A minibinder against a sigma-70 family factor

The binder covers a helical surface of a sigma-70 family RNA polymerase sigma factor from Lachnospiraceae, where a tyrosine and a leucine lie among charged and polar side chains. All structures and outcomes here are computational: a prediction, not an assay, decides how each variant is judged.

Target sequence: MANLVKKYAVADASGRVDLIYKYYSVFLKTVDGRIEGLLYLIENEKESNRRAEDDDLGVRIQRSRLSNPTADESISHVTIREALKTCDFSGGVLDGTDREEEFKKEALLLKVMRHDYDLFKRQVECLDEEDRSIFISYINRKKSTGEIAAEIGSGVDTTRNRIYKIKLEVKENMLEYLEGRL

Starting binder sequence: SPVLDGVRDAVIAELGGDDAAKDLLYETLVQRQGEFEAEIERDGGTSSVEEFVAELARKVRAELARRAAQ

Modelled complex:
């Protein structure tokens, strides 16, 4: 799972579509899980830096700023998560961290991944009803090619070729969008 | 493309009923179809198509053997 985000970062448009195919059923959960991972890293970095600053001043107060730190942390969780999802870091949401630009860069990648996945789903929705049903069963790993073939009353080889043609159509449509951006 | 469809059918015939090899061929074509179309077009479509078919069949069988050895 962690490898998907790293692979997506370095992949070209064609490779990104292939990654969406390979990880389709867990793609959004991987994005969401990484957002929560970034939130954890951001909060740990803020706490570590605040504690170091307090020790440097010779002041041992609670692990929070002079304002209401418990309420600030609760508001910060919701605010930081939203910033990561939208890539809107105004309001100092990353203050107190050392790796602000790294966090922004990864959040942007996760936003792109979600957008690309949503675009992929729109291409699948443009398929006719029978092809869409076949493809969703295949890509979600619910049915083998043989099981699909039996359901639609076709030979396995004919079904294999049909799924291939659907995959090509979806990939070609995706590449028109992704290559224009990349 | 009609040329790549012909190549696909020729490779399937050479692979002879091996479902795992056919699955891998189709996976490979989805991943690399643009590269293959450019290569065939560059060569001008002479006897290189037969060599391309044989080479692709060999690569599919070799990759399948590699996966089975893991």
């Amino acid at each position: 799972m962690a490898n998907l985000v790293k692979k997506y970062a370095v992949a070209d448009a064609s490779g990104r579509v292939d990654l969406i195919y390979k990880y389709y059923s867990v793609f959004l959960k991987t994005v969401d899980g990484r957002i929560e991972g970034l939130l954890y890293l951001i909060e740990n970095e803020k706490e570590s830096n605040r504690r170091a600053e307090d020790d440097d001043l010779g002041v041992r107060i609670q692990r929070s700023r002079l304002s209401n730190p418990t309420a600030d942390e609760s508001i910060s969780h919701v605010t930081i998560r939203e910033a990561l999802k939208t890539c809107d870091f105004s309001g100092g949401v990353l203050d107190g961290t050392d790796r602000e630009e790294e966090f922004k860069k990864e959040a942007l990648l996760l936003k792109v991944m979600r957008h690309d996945y949503d675009l992929f789903k729109r291409q699948v929705e443009c398929l006719d009803e029978e092809d869409r049903s076949i493809f969703i069963s295949y890509i979600n790993r619910k049915k083998s090619t043989g099981e699909i073939a039996a359901e639609i009353g076709s030979g396995v080889d004919t079904t294999r070729n049909r799924i291939y043609k659907i995959k090509l159509e979806v990939k070609e449509n995706m590449l028109e969008y992704l290559e224009g951006r990349l | 493309s009609p040329v790549l469809d012909g190549v696909r059918d020729a490779v399937i015939a050479e692979l002879g009923g091996d479902d795992a090899a056919k699955d891998l061929l189709y996976e490979t074509l989805v991943q690399r179809q643009g590269e293959f179309e450019a290569e065939i077009e560059r060569d001008g479509g002479t006897s290189s198509v037969e060599e391309f078919v044989a080479e692709l069949a060999r690569k599919v069988r070799a990759e399948l053997a590699r996966r089975a050895a893991q």

Binder helix 2 supplies most of the starting interface. Its D19 and D23 form salt bridges with target R160, and its K22 pairs with target D157. Further along, Y26, L29, V30 and Q33 gather around target Y164, while Q31 rests against target D18. From helix 1, D5 pairs with target K165 and R8 hydrogen-bonds to target N161. Each variant is made from, and compared with, the best design so far, called the reference.

T28I with V49P is predicted to be an improvement on this target. Neither position, in helices 2 and 3 respectively, holds a steady target contact before or after, and binder D5 loses its salt bridge to target K165. The contacts do not explain the gain. This variant becomes the reference.

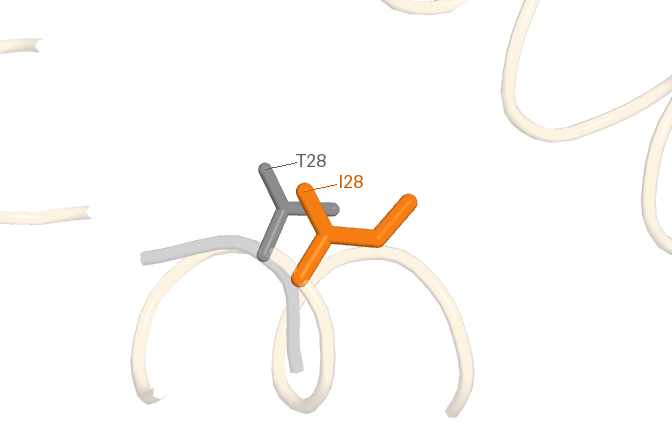
Binder T28I, with no target residue near enough to draw; close-ups show old side chains in gray, new ones in orange and target residues in blue. In every panel, a dashed line is a polar contact in that particular model; only those that persist from model to model count as bonds in the text.

For V7I, Q33N and L56N, the predicted outcome is a gain of affinity. Asparagine is one methylene shorter than glutamine, and N33 gives up the hydrogen bond to target Y164 while staying against target L168. Positions 7 (helix 1) and 56 (helix 3) make no lasting contact. No single mutation can be credited, and all three are carried forward.

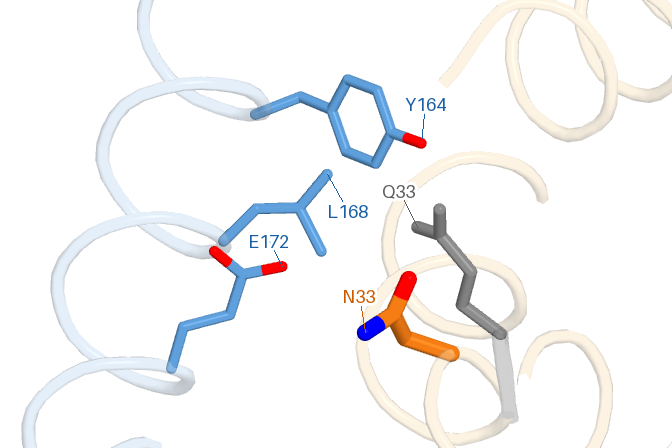
Binder Q33N beside target Y164, L168 and E172.

The I28T, G45P mutant is classified by prediction as affinity-reducing. Both sites lie off the interface, yet binder D19 no longer lies against target R160 and N33 leaves target L168, although R8 reaches target Y164. Replacing a flexible loop glycine with proline may shift the helices. The reference is unchanged.

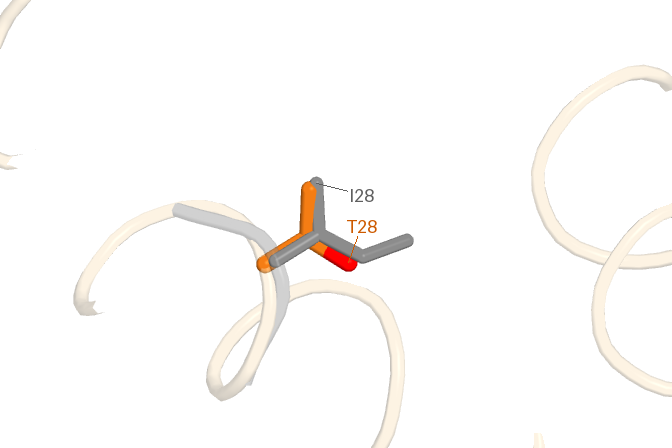
Binder I28T, with no target residue close enough to show.

The D19M, K22M and V30L mutations seem to hurt predicted binding greatly, leaving no reliable pose. Methionine cannot form the salt bridges that D19 and K22 make with target R160 and D157, and leucine may crowd the space V30 fills beside target Y164 and K167. Either effect could contribute, and the variant is dropped.

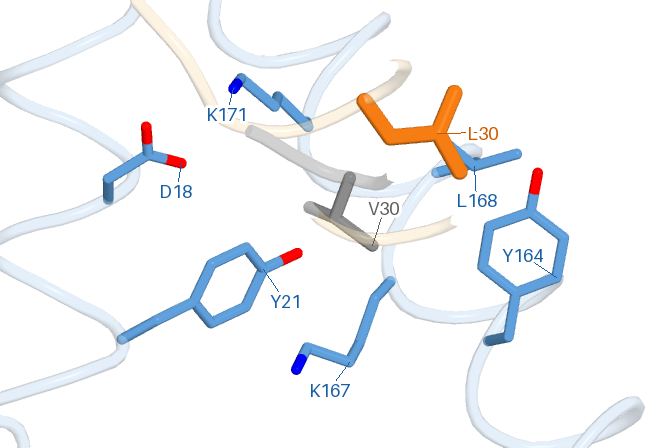
Binder V30L, laid onto the reference pose, with target Y164, K167, L168 and K171.

G17D, I28T and G45P together give a probable large impairment in the model. None contacts the target, and binder D19 again loses its packing against target R160. The only addition to the earlier I28T, G45P variant is G17D, so removing a second loop glycine appears costly in this background. The reference stands.

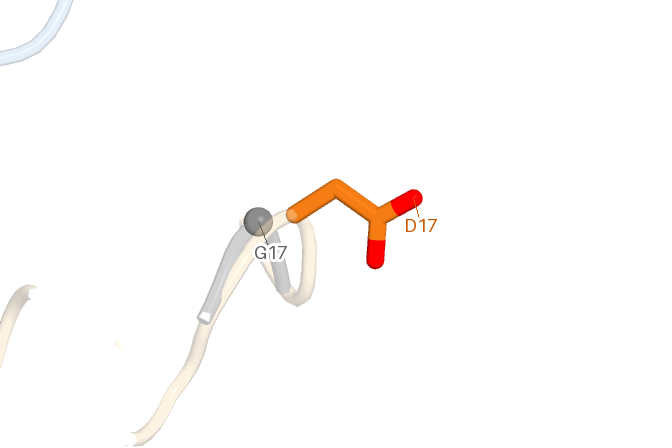
Binder G17D, with no target residue within drawing range.

For E37M with G45P, the prediction is a loss of affinity. Position 37 in helix 2 stays clear of the target, as does the loop, but the packing of D19 against target R160 and of N33 against target L168 disappears. The recurrence casts suspicion on G45P, though it has not been tested alone. Neither mutation is kept.

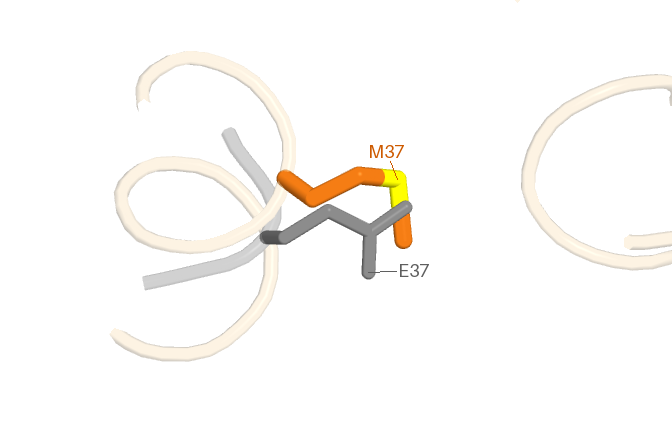
Binder E37M, with the old binder laid onto the new pose and no target residue nearby.

The R8N, V30A, N33F mutant is computed to be strongly affinity-reducing, and its placement is uncertain. In the reference, R8 hydrogen-bonds to target N161, V30 touches target Y164 and K167, and N33 meets target L168. Shortening the first two while enlarging the third plausibly spoils the fit. The variant is set aside.

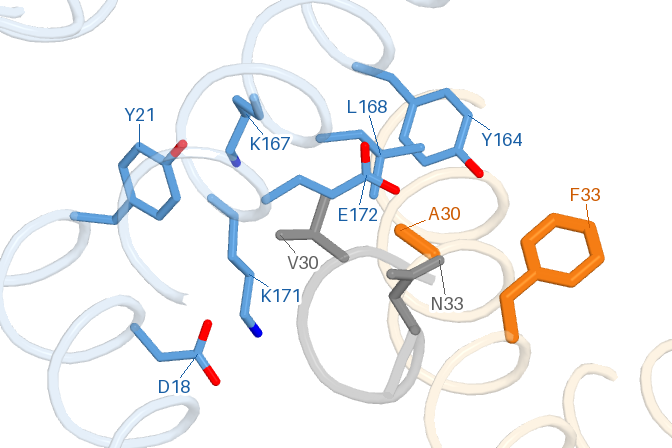
Binder V30A and N33F, laid onto the reference pose, near target Y164, K167, L168 and K171.

The R8F, D19E and D23E mutations appear to hurt modelled binding badly. Both glutamates keep salt bridges to target R160, and E23 adds hydrogen bonds to target Y138 and T145. F8, however, loses the hydrogen bond to target N161 and finds no replacement. That loss, or strain from the longer acids, may outweigh the additions, and the reference stays.

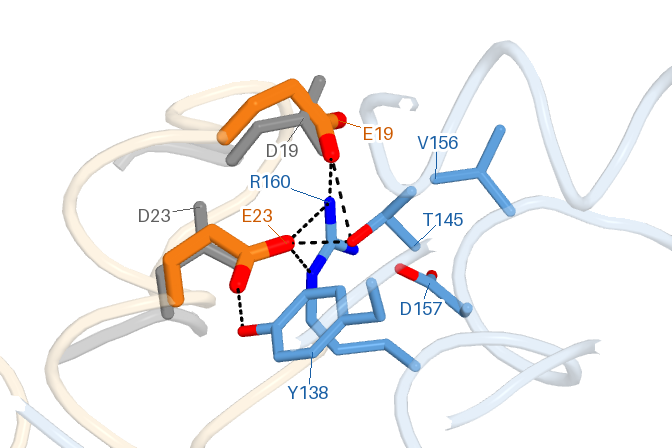
Binder D19E and D23E with target Y138, T145, V156, D157 and R160.

G17D, I28T and P49V together give a probable improvement in the model. None touches the target, but helix 1 engages differently. Binder L4 now lies against target N161 and Y164, with a backbone hydrogen bond to N161. R8 loses its own hydrogen bond there, and two like-charge approaches vanish: R8 to target K165 and D19 to target D157. This rearrangement may underlie the gain. G17D and I28T evidently can be tolerated with G45 intact and V49 restored. The variant becomes the reference, with positions 28 and 49 back to their starting residues.

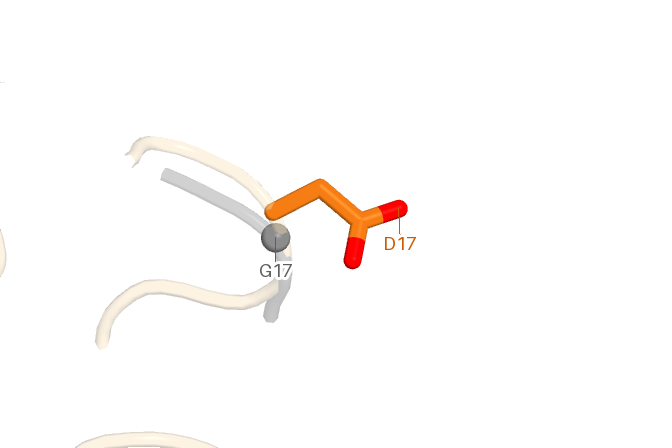
Binder G17D, too far from the target for any of its residues to be drawn.

For V30I, Q31E and N33F, the expected outcome is a loss of affinity. All three helix 2 positions keep their partners, but binder L4 no longer packs against target N161. E31 places a carboxylate against target D18, so repulsion is a plausible cause, as is the added bulk at 30 and 33. The mutations are not retained.

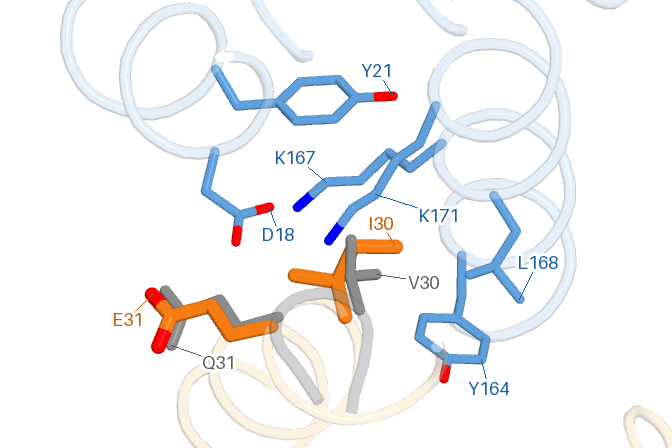
Binder V30I and Q31E with target D18, Y21, Y164, K167, L168 and K171.

The L4N, N33H, F36H mutant is predicted to be strongly affinity-reducing. Polar N4 loses the leucine's contacts with target N161, Y164 and K165, and H36 loses the phenylalanine's faint contact with target Y164. H33 gains a hydrogen bond to target E172 and D5 again pairs with target K165, but these polar contacts apparently cannot replace the nonpolar packing. The reference holds.

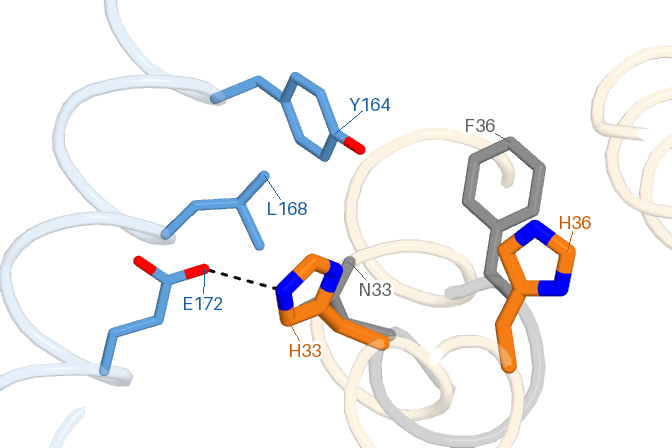
Binder N33H and F36H beside target Y164, L168 and E172.

The D23I, V30I and Q31E mutations seem to hurt predicted affinity severely, and no dependable complex emerges. Isoleucine cannot reproduce the salt bridge from D23 to target R160. Because V30I and Q31E cost less when paired with N33F, the missing acid is the likeliest source of the extra damage. The variant is discarded.

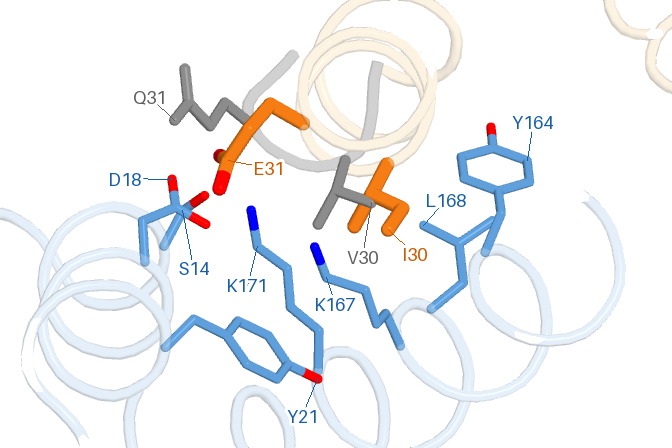
Binder V30I and Q31E, laid onto the reference pose, near target D18, Y164, K167 and K171.

L4V, L29F and Q31E amount to a large predicted impairment, with the binding mode unresolved. Both leucines touch target Y164 in the reference. Valine may fall short of it and phenylalanine may crowd it, while E31 again brings an acid toward target D18. None is carried forward.

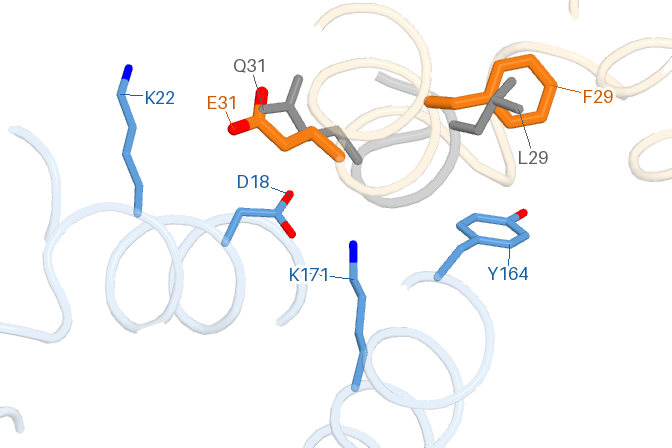
Binder Q31E and L29F with the target's D18, K22, Y164 and K171.

For I7Y, K22G and Y26F, the computed outcome is a large loss of affinity, without a trustworthy pose. In the current reference I7 touches target Y164, where tyrosine may be too big. Glycine removes the salt bridge to target D157 and tends to weaken helices, and phenylalanine lacks the hydroxyl that presumably bonds Y26 to target N161. These effects cannot be separated, and the reference remains.

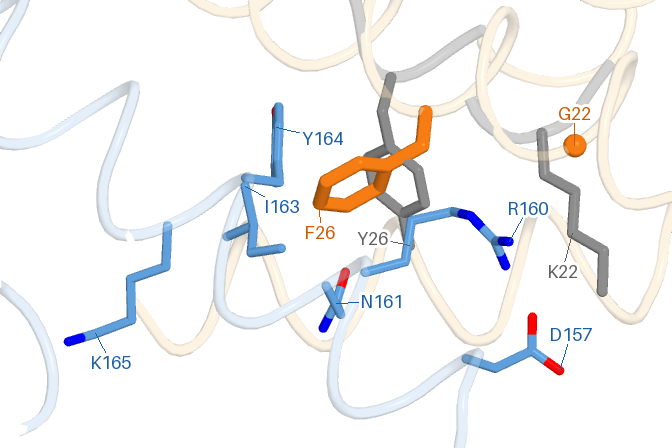
Binder Y26F and K22G, laid onto the reference pose, near target D157, R160, N161 and Y164.

The R8K, Q31E mutant is classified by the model as strongly affinity-reducing. Whereas R8 lies against target N161, K8 sits near the like charge of target K165. Binder L4 loses its hold on target N161 and Y164, although D5 regains its salt bridge, and E31 remains against target D18. Both a disturbed helix 1 and repulsion between acids may contribute. Neither mutation is adopted.

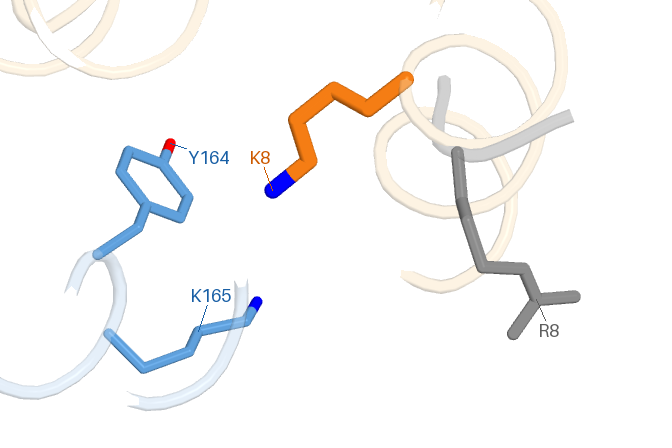
Binder R8K near target Y164 and K165, with the old binder laid onto the new pose.

The Y26E and N33M mutations seem to hurt predicted binding greatly, and the binder cannot be placed with confidence. Y26 spans target R160, N161 and Y164, a surface that glutamate is unlikely to cover as a ring does. A cost from methionine near target L168 cannot be excluded. The variant is dropped.

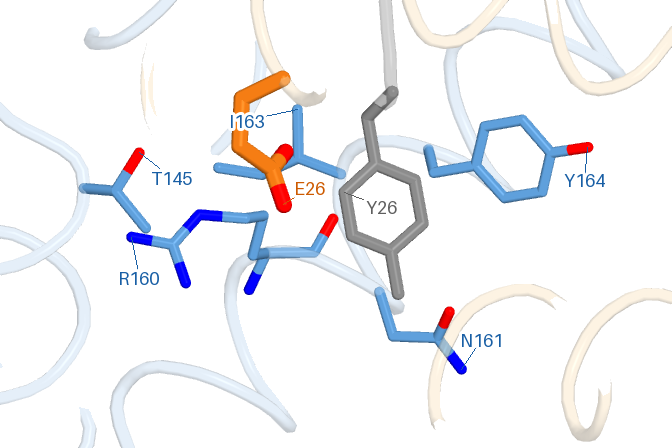
Binder Y26E, laid onto the reference pose, with target T145, R160, N161, I163 and Y164.

L4W with N33E is predicted to be a large impairment on this target. Both new residues hydrogen-bond to target Y164, but the leucine's packing and the contact of N33 with target L168 are gone. Binder I7, R8 and I12 also lose their packing against target Y164, N161 and D157, respectively. New contacts, including a salt bridge from E27 to target R141, do not compensate. The bulky indole may displace helix 1, and the reference is kept.

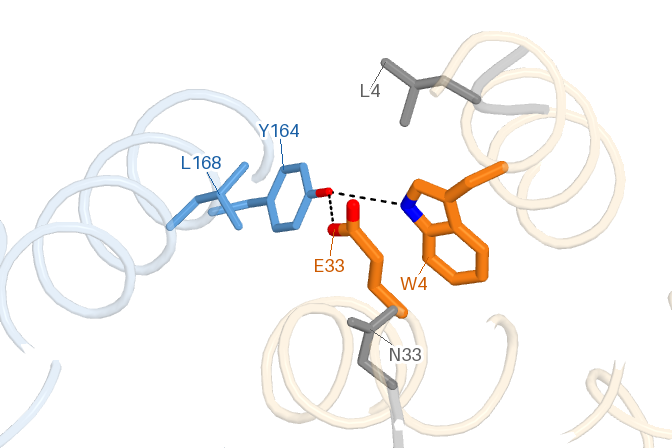
Binder L4W and N33E near target Y164 and L168, with the old binder laid onto the new pose.

The best design is the reference produced by G17D, I28T and P49V. It differs from the start by V7I, G17D, Q33N and L56N, has a confidently modelled interface, and is predicted to bind far better.

Final binder sequence: SPVLDGIRDAVIAELGDDDAAKDLLYETLVQRNGEFEAEIERDGGTSSVEEFVAENARKVRAELARRAAQ

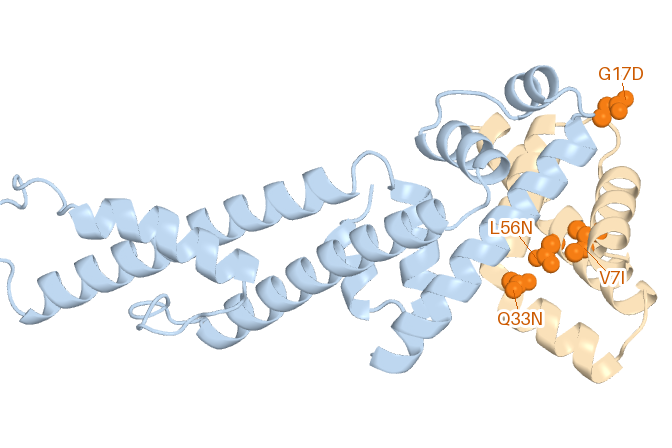
The final complex, with the target pale blue, the binder pale orange and side chains that differ from the start as orange spheres.

The predictions favor a binder that matches the charges at one end of this site and packs closely around target Y164 at the other, although grouped mutations make each positional preference an inference. On helix 2, that means aspartates at 19 and 23 for target R160, lysine at 22 for target D157, and tyrosine at 26 across target R160, N161 and Y164. Medium-sized aliphatic residues, L4, I7, L29 and V30, suit the surroundings of target Y164. Arginine at 8 suits target N161, and neutral amides at 31 and 33 suit target D18 and L168.

The predictions disfavor variants that remove the helix 2 salt bridges, replace L4 or Y26, put an acid at 31 or place proline at loop position 45. New hydrogen bonds at the edge of the site are not expected to make up for lost packing at its center.